# Substitutions in a nanobody against an actinomycete thioesterase

The starting design is a 125-residue nanobody modelled against a thioesterase family protein from Actinomycetes. All structures and binding outcomes here come from structure prediction, not from experiment.

Target: MRIIEEARHTFLGHPVTPHAPGGLLDLVPSHIQHLVRRQDIEYRDELWYQAEPFLVDVWVSAVGTTSFRLGSAIRTSADAEPAVTAEAVIVLVDLETGKPWPIPCEIGGQFTGSVIPQ

Starting design: QVQLQESGGGLVQAGGSLRLSCAASGGTSSINVMGWFRQAPGKEREFVAASSLSSGSTYYADSVRGRFTISRDNAKNTVYLEMNSLKPEDTAVYYCAALQYSFDSSGSVKVNRFWGQGTQVTVSS

This is the structural model for those sequences.
């Protein structure tokens, strides 16, 4: 689902797009690679063409030891139920050590608060 | 088994440039990341730069950001490290590395890391 993938990419702010605005990954050291381990998508309703833009929300739904989960939802309007929901499991690898990266408690707390450097 | 061959090291004056190459062979379809580490005398091996072979994402140590550029040629299974504005502190043996990821049944990532033999870079003042 391209809409969700683009929204997730923007939320994370990863250096693949070096001119993109900052995102969640600004909170981690520059040598930490993220991987999308798994993505589950639920199509709850059909998305029809509309002139108004779809509303896409992305948030951190859980933080694990070396991983975290991103939830996302597509709505046709602010008061509509989500037409599409998704969850992605993001795994972190420390390129310096070659091992999974344990998320420090301080950073994990910032993830759950959805605090993105402004 | 993945095998890595570095080339391009040598002696250069401070402010100069060098380009390192690393060619991978054997089992290359399973490599997720290729990159460079370095080890100066009396110091531990440290990360320099890496590139994801699938996404094209690049990663740099803070000490080299803005001076070094990693690039890749997927057709040749080769990564390059362009080192500019070299400083005496960059003097080290540079090692090519390849990382292969797998996931166990619990979903945990397992990382296998392979090393080349290294190439000497010496930056004179």
């Amino acid at each position: 689902m391209r809409i969700i993938e683009e929204a997730r990419h923007t939320f994370l702010g990863h250096p693949v797009t070096p001119h993109a605005p900052g995102g969640l990954l600004d909170l981690v050291p520059s040598h930490i690679q993220h991987l999308v381990r798994r993505q589950d998508i639920e199509y709850r309703d059909e998305l029809w063409y509309q002139a108004e833009p779809f509303l896409v929300d992305v948030w951190v739904s859980a933080v694990g030891t070396t991983s975290f989960r991103l939830g996302s939802a597509i709505r046709t309007s602010a008061d509509a139920e989500p037409a599409v929901t998704a969850e992605a499991v993001i795994v972190l690898v420390d390129l310096e050590t070659g091992k999974p990266w344990p998320i420090p408690c301080e950073i994990g707390g910032q993830f759950t608060g959805s605090v993105i450097p402004q | 088994q993945v095998q890595l061959q570095e080339s391009g090291g040598g002696l250069v004056q401070a402010g100069g440039s060098l380009r390192l190459s690393c060619a991978a062979s054997g089992g290359t379809s399973s490599i997720n990341v290729m990159g460079w580490f370095r080890q100066a005398p009396g110091k531990e091996r440290e990360f320099v730069a890496a590139s994801s072979l699938s996404s094209g994402s690049t990663y740099y140590a803070d000490s080299v950001r803005g001076r070094f550029t990693i690039s890749r040629d997927n057709a040749k299974n080769t990564v390059y490290l362009e080192m500019n504005s070299l400083k005496p502190e960059d003097t080290a043996v540079y090692y090519c590395a390849a990382l292969q990821y797998s996931f166990d049944s619990s979903g945990s990532v397992k990382v296998n890391r392979f090393w080349g033999q290294g190439t000497q870079v010496t930056v004179s003042s």

Numbering runs sequentially along each chain rather than by an antibody scheme. Residues belong to the binder unless marked as the target's.

The binder's CDR3 loop lies across the target's strands. Tyr101 rests on target Gln33, Leu35 and Val93, Val109 and Val111 cover neighboring nonpolar surface, and Phe103 and Gly107 meet target Arg37. Tyr59 in CDR2, framework Phe37 and Phe47, and Arg113 surround the target's Leu95–Thr97 loop, while Tyr60, Asp62 and Arg65 hydrogen-bond to target Ser30.

Each variant is compared with the working design, the best so far.

## Valine 33 to proline, serine 57 to alanine, threonine 58 to arginine, valine 111 to isoleucine

What happens when all three CDRs change?

Result: The modelled interaction gets much weaker, with no reliable pose. Of these residues, only Val111 packed appreciably, against target Val93 and Gly98. Isoleucine might crowd that spot, or proline might distort CDR1, but the effects cannot be separated.

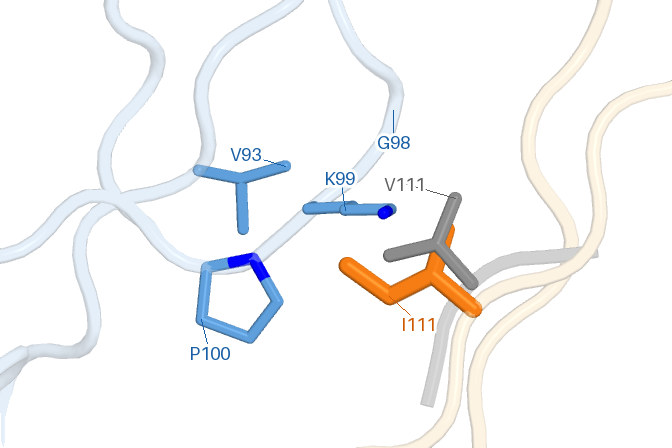
Valine 111 to isoleucine near target Val93 and Gly98, with the old side chain gray, the new orange and the target blue. Each close-up shows one of several predicted models, with close polar atoms joined by dashes; the discussion ignores those that don't recur across predictions.

## Tyrosine 59 to threonine, glycine 107 to threonine

How does threonine fare at these two sites?

Result: The pair is predicted to destabilize the complex greatly, leaving its placement uncertain. Tyr59 lay against target Gln33 and Leu95, and the Gly107 backbone bonded to target Arg37. Losing the ring or restricting the flexible glycine could be responsible.

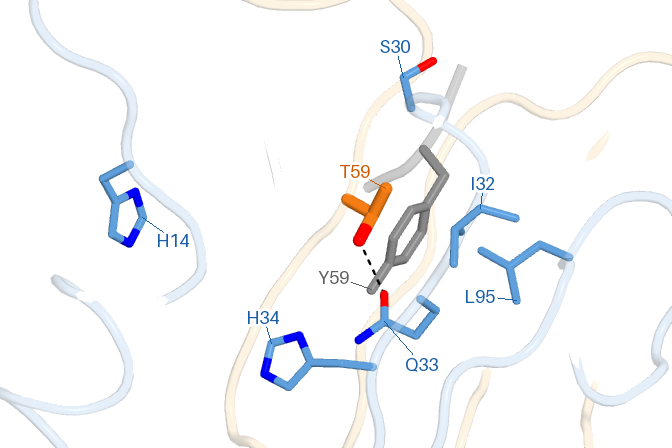
Tyrosine 59 to threonine near target Gln33 and Leu95.

## Tyrosine 59 to glutamate, glycine 107 to serine

What about an acid and a smaller hydroxyl side chain?

Result: This is computed to be very unfavorable, again without a dependable pose. Glutamate would bring charge near greasy target Leu95, and serine might strain the loop beside target Arg37.

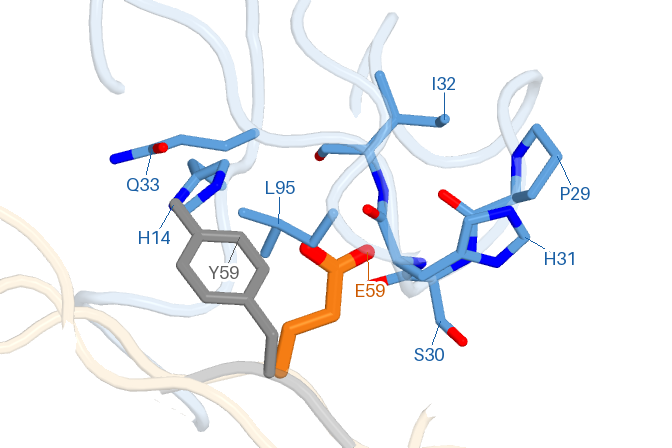
Tyrosine 59 to glutamate, overlaid on the earlier pose near target Gln33 and Leu95.

## Tyrosine 101 to histidine, phenylalanine 103 to leucine, glycine 107 to arginine, valine 109 to tyrosine

How does the complex respond to a reworked CDR3?

Result: Predicted stability drops sharply, and no convincing arrangement emerges. All four original residues touched the target. Arg107 may repel target Arg37, and Tyr109 may be too large for the patch of target Val91, Val93 and Pro100.

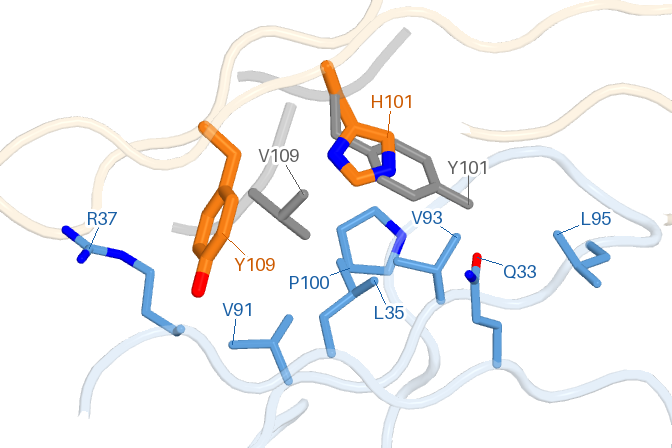
Tyrosine 101 to histidine and valine 109 to tyrosine, overlaid on the earlier pose near target Leu35, Val91 and Val93.

## Valine 109 to leucine, valine 111 to threonine

What do two modest CDR3 substitutions do?

Result: The modelled interaction gets stronger, and this becomes the working design. Leu109 keeps target Val91 and Pro100 but leaves Val93. Threonine, shaped like valine but carrying a hydroxyl, trades packing for a hydrogen bond to the target's Gly98 backbone, which plausibly helps. Val33 and Leu99 also settle against the target, while Asp62 loses its bond to target Ser30.

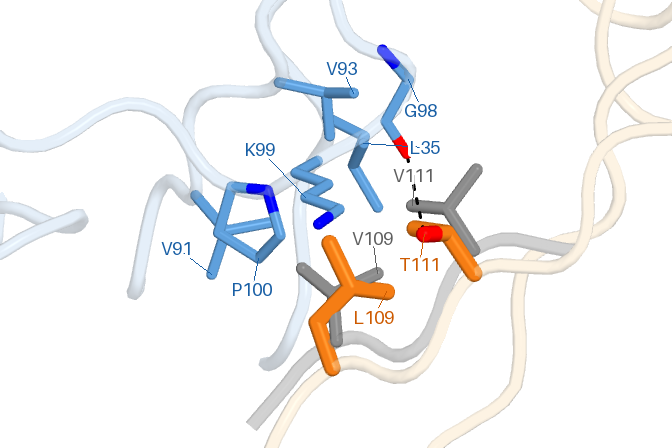
Valine 109 to leucine and valine 111 to threonine near target Val91, Gly98 and Pro100.

## Serine 52 to isoleucine, leucine 99 to isoleucine

How does isoleucine suit these positions?

Result: The pair is computed to be unfavorable. Ile52 presses on target Gln33, which serine only grazed, but Ile99 gives up leucine's contact with target Gly98. Branching near the backbone may fit poorly at 99, or nonpolar bulk may hinder the target's glutamine.

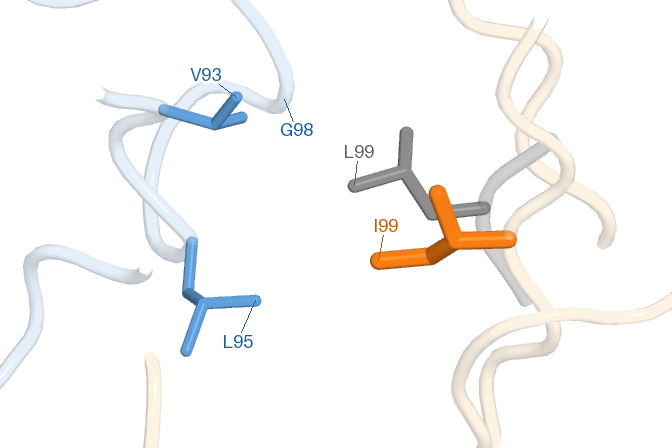
Leucine 99 to isoleucine near target Leu95 and Gly98.

## Tyrosine 101 to leucine, threonine 111 to leucine

What if leucine replaces two hydroxyl-bearing residues?

Result: A large destabilization is predicted, with no trustworthy pose. Leucine can supply neither Tyr101's hydrogen bond to target Gln33 nor Thr111's to the target's Gly98 backbone, and the combined loss may matter.

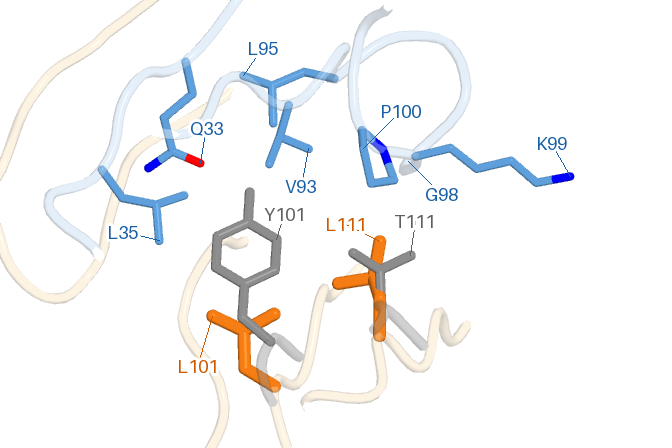
Tyrosine 101 to leucine and threonine 111 to leucine, overlaid on the earlier pose near target Gln33 and Gly98.

## Tyrosine 101 to threonine, threonine 111 to glutamine

And if both positions take other polar residues?

Result: The modelled interaction is about unchanged, so the working design stays. Thr101 retains only target Leu35, but Gln111 switches from target Gly98 to bond with target Gln33, and Tyr59 adds a bond to target His34. These may offset the lost ring.

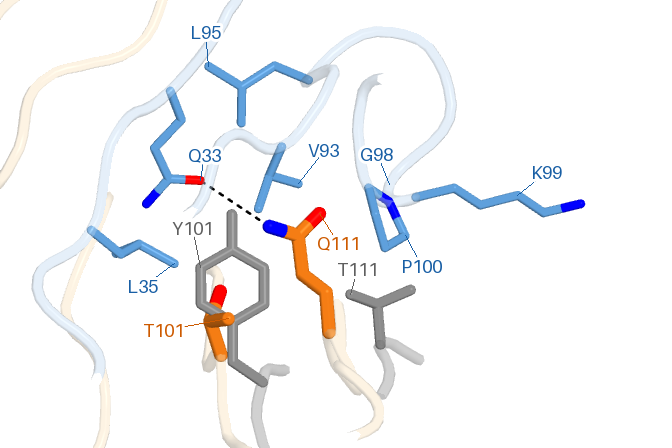
Tyrosine 101 to threonine and threonine 111 to glutamine near target Gln33, Leu35 and Gly98.

## Valine 33 to threonine, leucine 99 to tyrosine

What comes of adding two hydroxyl groups?

Result: This pair is predicted to stabilize the complex and is carried forward. Val33 touched target Leu95, whereas Thr33 hydrogen-bonds to target Gln33. Tyr99 exchanges leucine's contact with target Gly98 for packing on target Leu95 and a bond to its backbone. Both seem to satisfy polar groups while keeping close contact, though neither is tested alone.

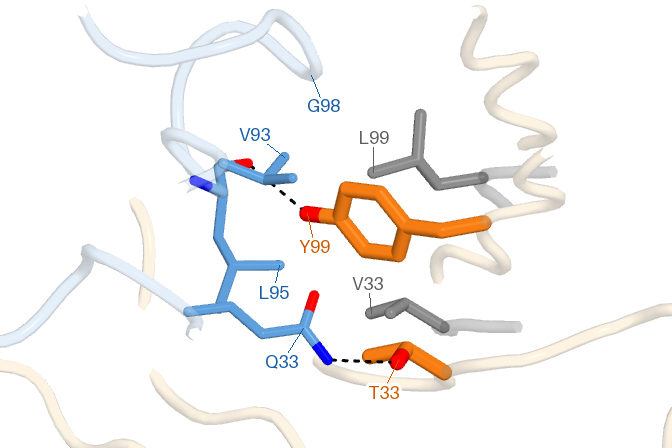
Valine 33 to threonine and leucine 99 to tyrosine near target Gln33 and Leu95.

## Tyrosine 99 to leucine, tyrosine 101 to methionine, glycine 107 to asparagine, arginine 113 to serine

How do these four CDR3 substitutions fare?

Result: The modelled interaction gets weaker. Leu99 and Met101 still pack but lose the tyrosines' bonds to target Leu95 and Gln33. Short Ser113 forfeits arginine's bonds to the target's Leu95–Thr97 backbone. A new salt bridge from Arg45 to target Glu96 apparently cannot compensate. Asn107 preserves the backbone bond to target Arg37, so that bond does not require glycine.

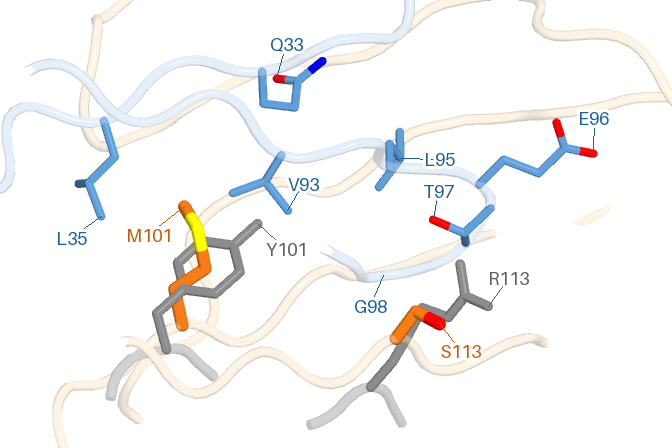
Arginine 113 to serine and tyrosine 101 to methionine near target Gln33 and Leu95–Thr97.

## Tyrosine 101 to isoleucine, glycine 107 to arginine, leucine 109 to glycine, arginine 113 to asparagine

What follows when the arginine moves and other side chains shrink?

Result: The set is computed to be highly unfavorable, and the pose is unresolved. Glycine removes the side chain covering target Leu35, Val91 and Pro100, while Asn113 may fall short of the target's loop. Arg107 again risks repelling target Arg37.

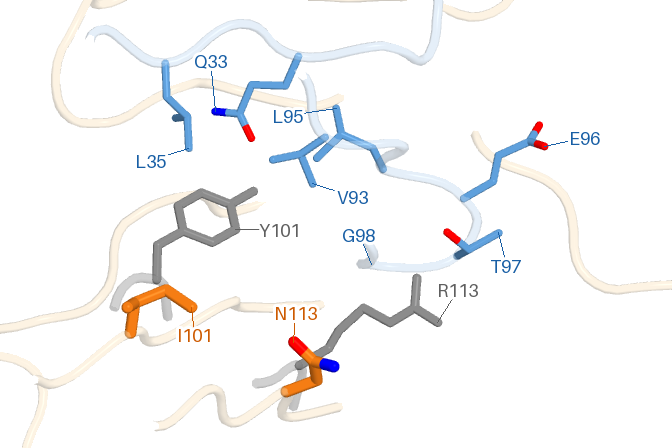
Arginine 113 to asparagine and tyrosine 101 to isoleucine, overlaid on the earlier pose near target Val93 and Leu95–Thr97.

## Serine 52 to alanine, serine 106 to aspartate

Do two peripheral serines matter?

Result: The pair is computed to be roughly neutral and is not adopted. Position 52 still only brushes target Gln33, and 106 remains without a lasting contact. Phe103 gains target Val91, while Arg113 loses its bond to target Leu95.

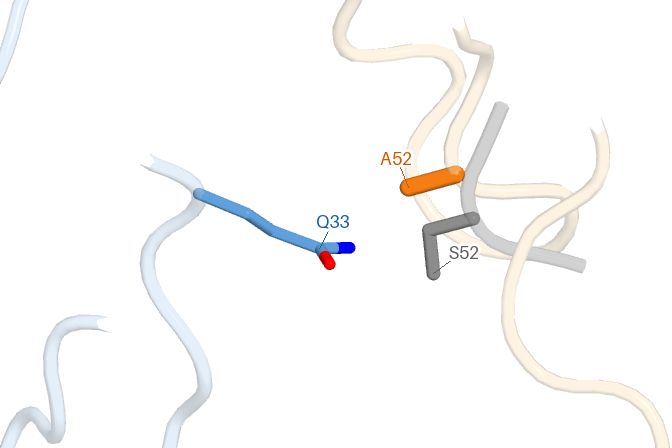
Serine 52 to alanine near target Gln33.

## Asparagine 32 to aspartate, tyrosine 101 to phenylalanine, serine 102 to threonine, serine 105 to aspartate

What is the effect of two acids and two conservative substitutions?

Result: Predicted stability holds about level, and the working design remains. Phe101 keeps tyrosine's packing without its bond to target Gln33. Asp32, where asparagine made little contact, and Ser52 now bond to that glutamine, perhaps compensating. Positions 102 and 105 stay clear of the target.

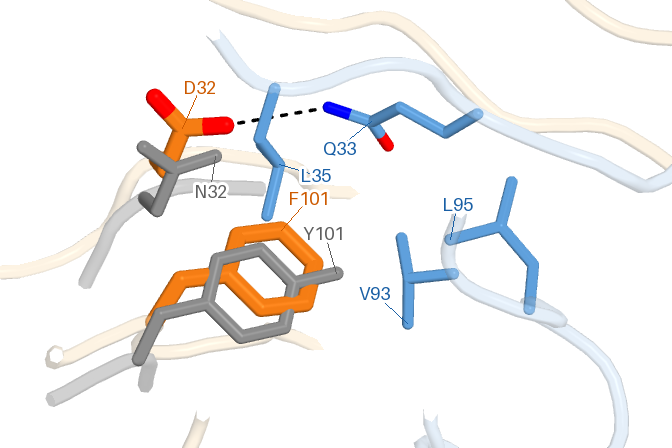
Tyrosine 101 to phenylalanine and asparagine 32 to aspartate near target Gln33, Leu35 and Val93.

## Threonine 33 to histidine, tyrosine 59 to threonine, tyrosine 99 to methionine, arginine 113 to histidine

What happens when four hydrogen-bonding residues change together?

Result: The modelled interaction is neither clearly stronger nor weaker, so nothing carries forward. His33 and Met99 pack but lose their predecessors' hydrogen bonds. Thr59 leaves target Leu95 and bonds to target Ser30 and Gln33, while His113, like arginine, engages the target's loop backbone. Thr59 is tolerated here, casting some suspicion on its earlier partner, Thr107.

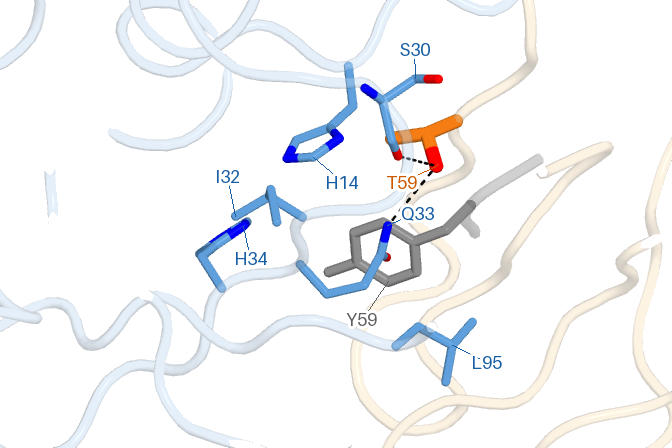
Tyrosine 59 to threonine near target Ser30, Gln33 and Leu95.

## Threonine 33 to valine, serine 52 to tyrosine

How does restoring valine combine with a ring at 52?

Result: The complex is predicted to be far less stable, with no settled pose. Valine cannot make Thr33's bond to target Gln33, but earlier designs accommodated it. Crowding by Tyr52, where serine scarcely reached that glutamine, is therefore the likelier cause.

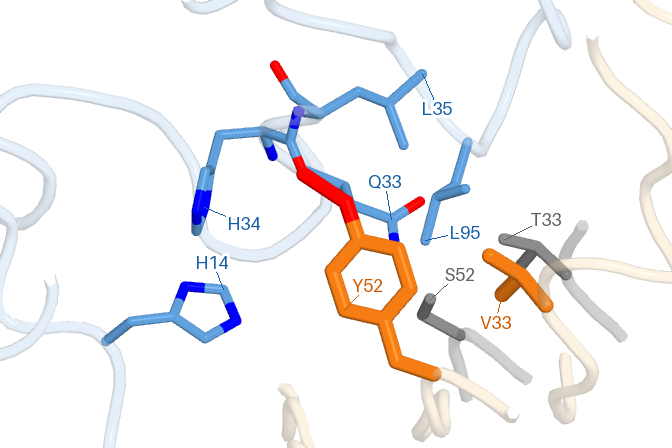
Serine 52 to tyrosine and threonine 33 to valine near target Gln33 and Leu95.

## Serine 52 to alanine, serine 57 to asparagine, tyrosine 101 to phenylalanine, serine 106 to aspartate

What does asparagine do alongside three familiar substitutions?

Result: The combination is computed to be favorable and becomes the working design. Asn57 reaches target His14, whereas serine only skimmed target His34. Phe101 leaves target Gln33 but keeps Leu35 and Val93, and Phe103 gains target Leu35 and Val91. Ala52 and Asp106 make little or no contact. The three familiar substitutions appeared in neutral variants, suggesting that Asn57, or the combination, matters.

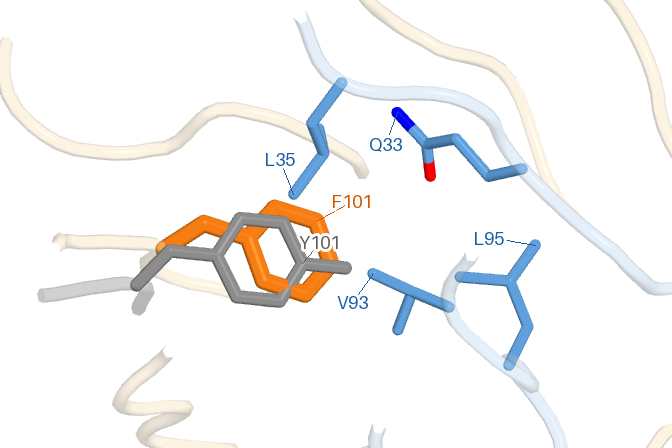
Tyrosine 101 to phenylalanine near target Gln33, Leu35 and Val93.

## Alanine 52 to isoleucine, phenylalanine 101 to leucine

How do two branched nonpolar residues perform?

Result: The modelled interaction becomes far weaker. Ile52 again presses against target Gln33, and Leu101 keeps target Leu35 but loses Val93. Each substitution has appeared in another unfavorable variant, and these small contact changes do not fully explain so large a drop.

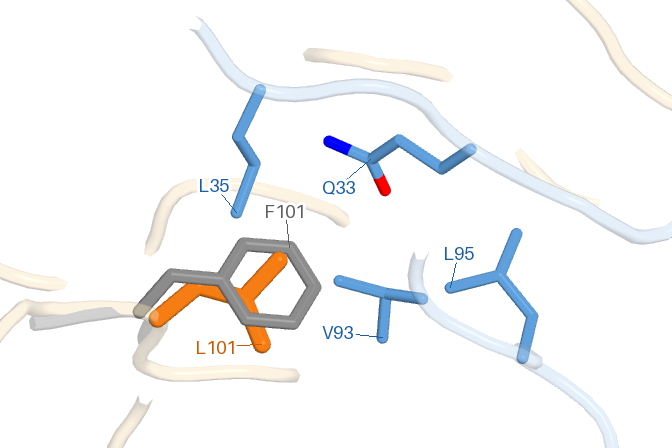
Phenylalanine 101 to leucine near target Leu35 and Val93.

## Threonine 33 to asparagine, tyrosine 59 to arginine, phenylalanine 101 to aspartate, leucine 109 to valine

What if charges replace two rings?

Result: The set is predicted to destabilize the complex severely, and the binder shifts. Arg59 bonds to the target's backbone around Ser30 but abandons target Leu95, and Asn33 loses the bond to target Gln33. Asp101 leaves target Leu35 and Val93, while Val109 moves from target Val93 and Pro100 to Arg37. The new hydrogen bonds apparently cannot replace this nonpolar packing.

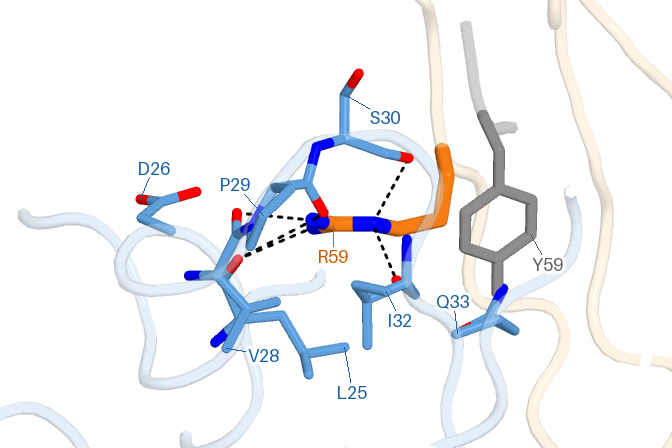
Tyrosine 59 to arginine near target Leu25, Ser30 and Ile32.

## The final design

The best design adds Thr33, Ala52, Asn57, Tyr99, Phe101, Asp106, Leu109 and Thr111 to the start. Its modelled interaction is far stronger, although confidence in the interface is only moderate.

Final design: QVQLQESGGGLVQAGGSLRLSCAASGGTSSINTMGWFRQAPGKEREFVAASALSSGNTYYADSVRGRFTISRDNAKNTVYLEMNSLKPEDTAVYYCAAYQFSFDSDGSLKTNRFWGQGTQVTVSS

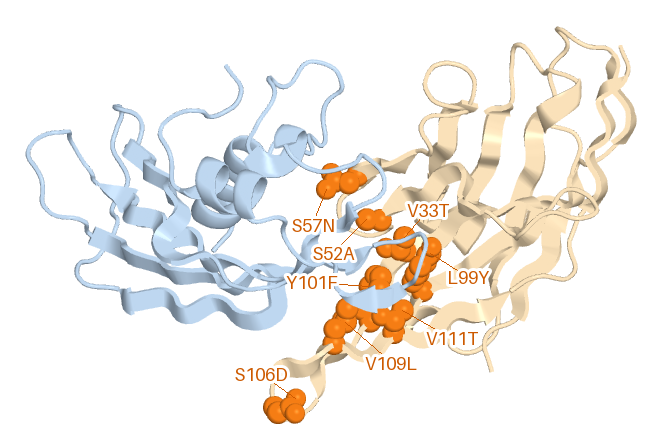
The final complex, with the target pale blue, the binder pale orange and substituted side chains as orange spheres.

## What this target wants from a binder

The predictions favor nonpolar cover for target Leu35, Val91, Val93 and Pro100, supplied by rings at 101 and 103 and leucine at 109. Phe37, Phe47 and Tyr59 pack around the target's Leu95 loop, and Asn57 meets target His14.

Around this packing they favor hydrogen-bonding side chains: Tyr99, Thr111 and Arg113 for the target's Leu95–Gly98 backbone, and Asn32 and Thr33 for target Gln33. The backbones of Tyr60 and Gly107 hold target Ser30 and Arg37. Some of these roles can be redistributed, as the variants with Thr101 and Gln111, or Thr59 and His113, suggest.

The predictions disfavor bulk at 52, replacing Gly107, charge at 59, and leucine or aspartate at 101. These substitutions always came with others, so each warning remains an inference.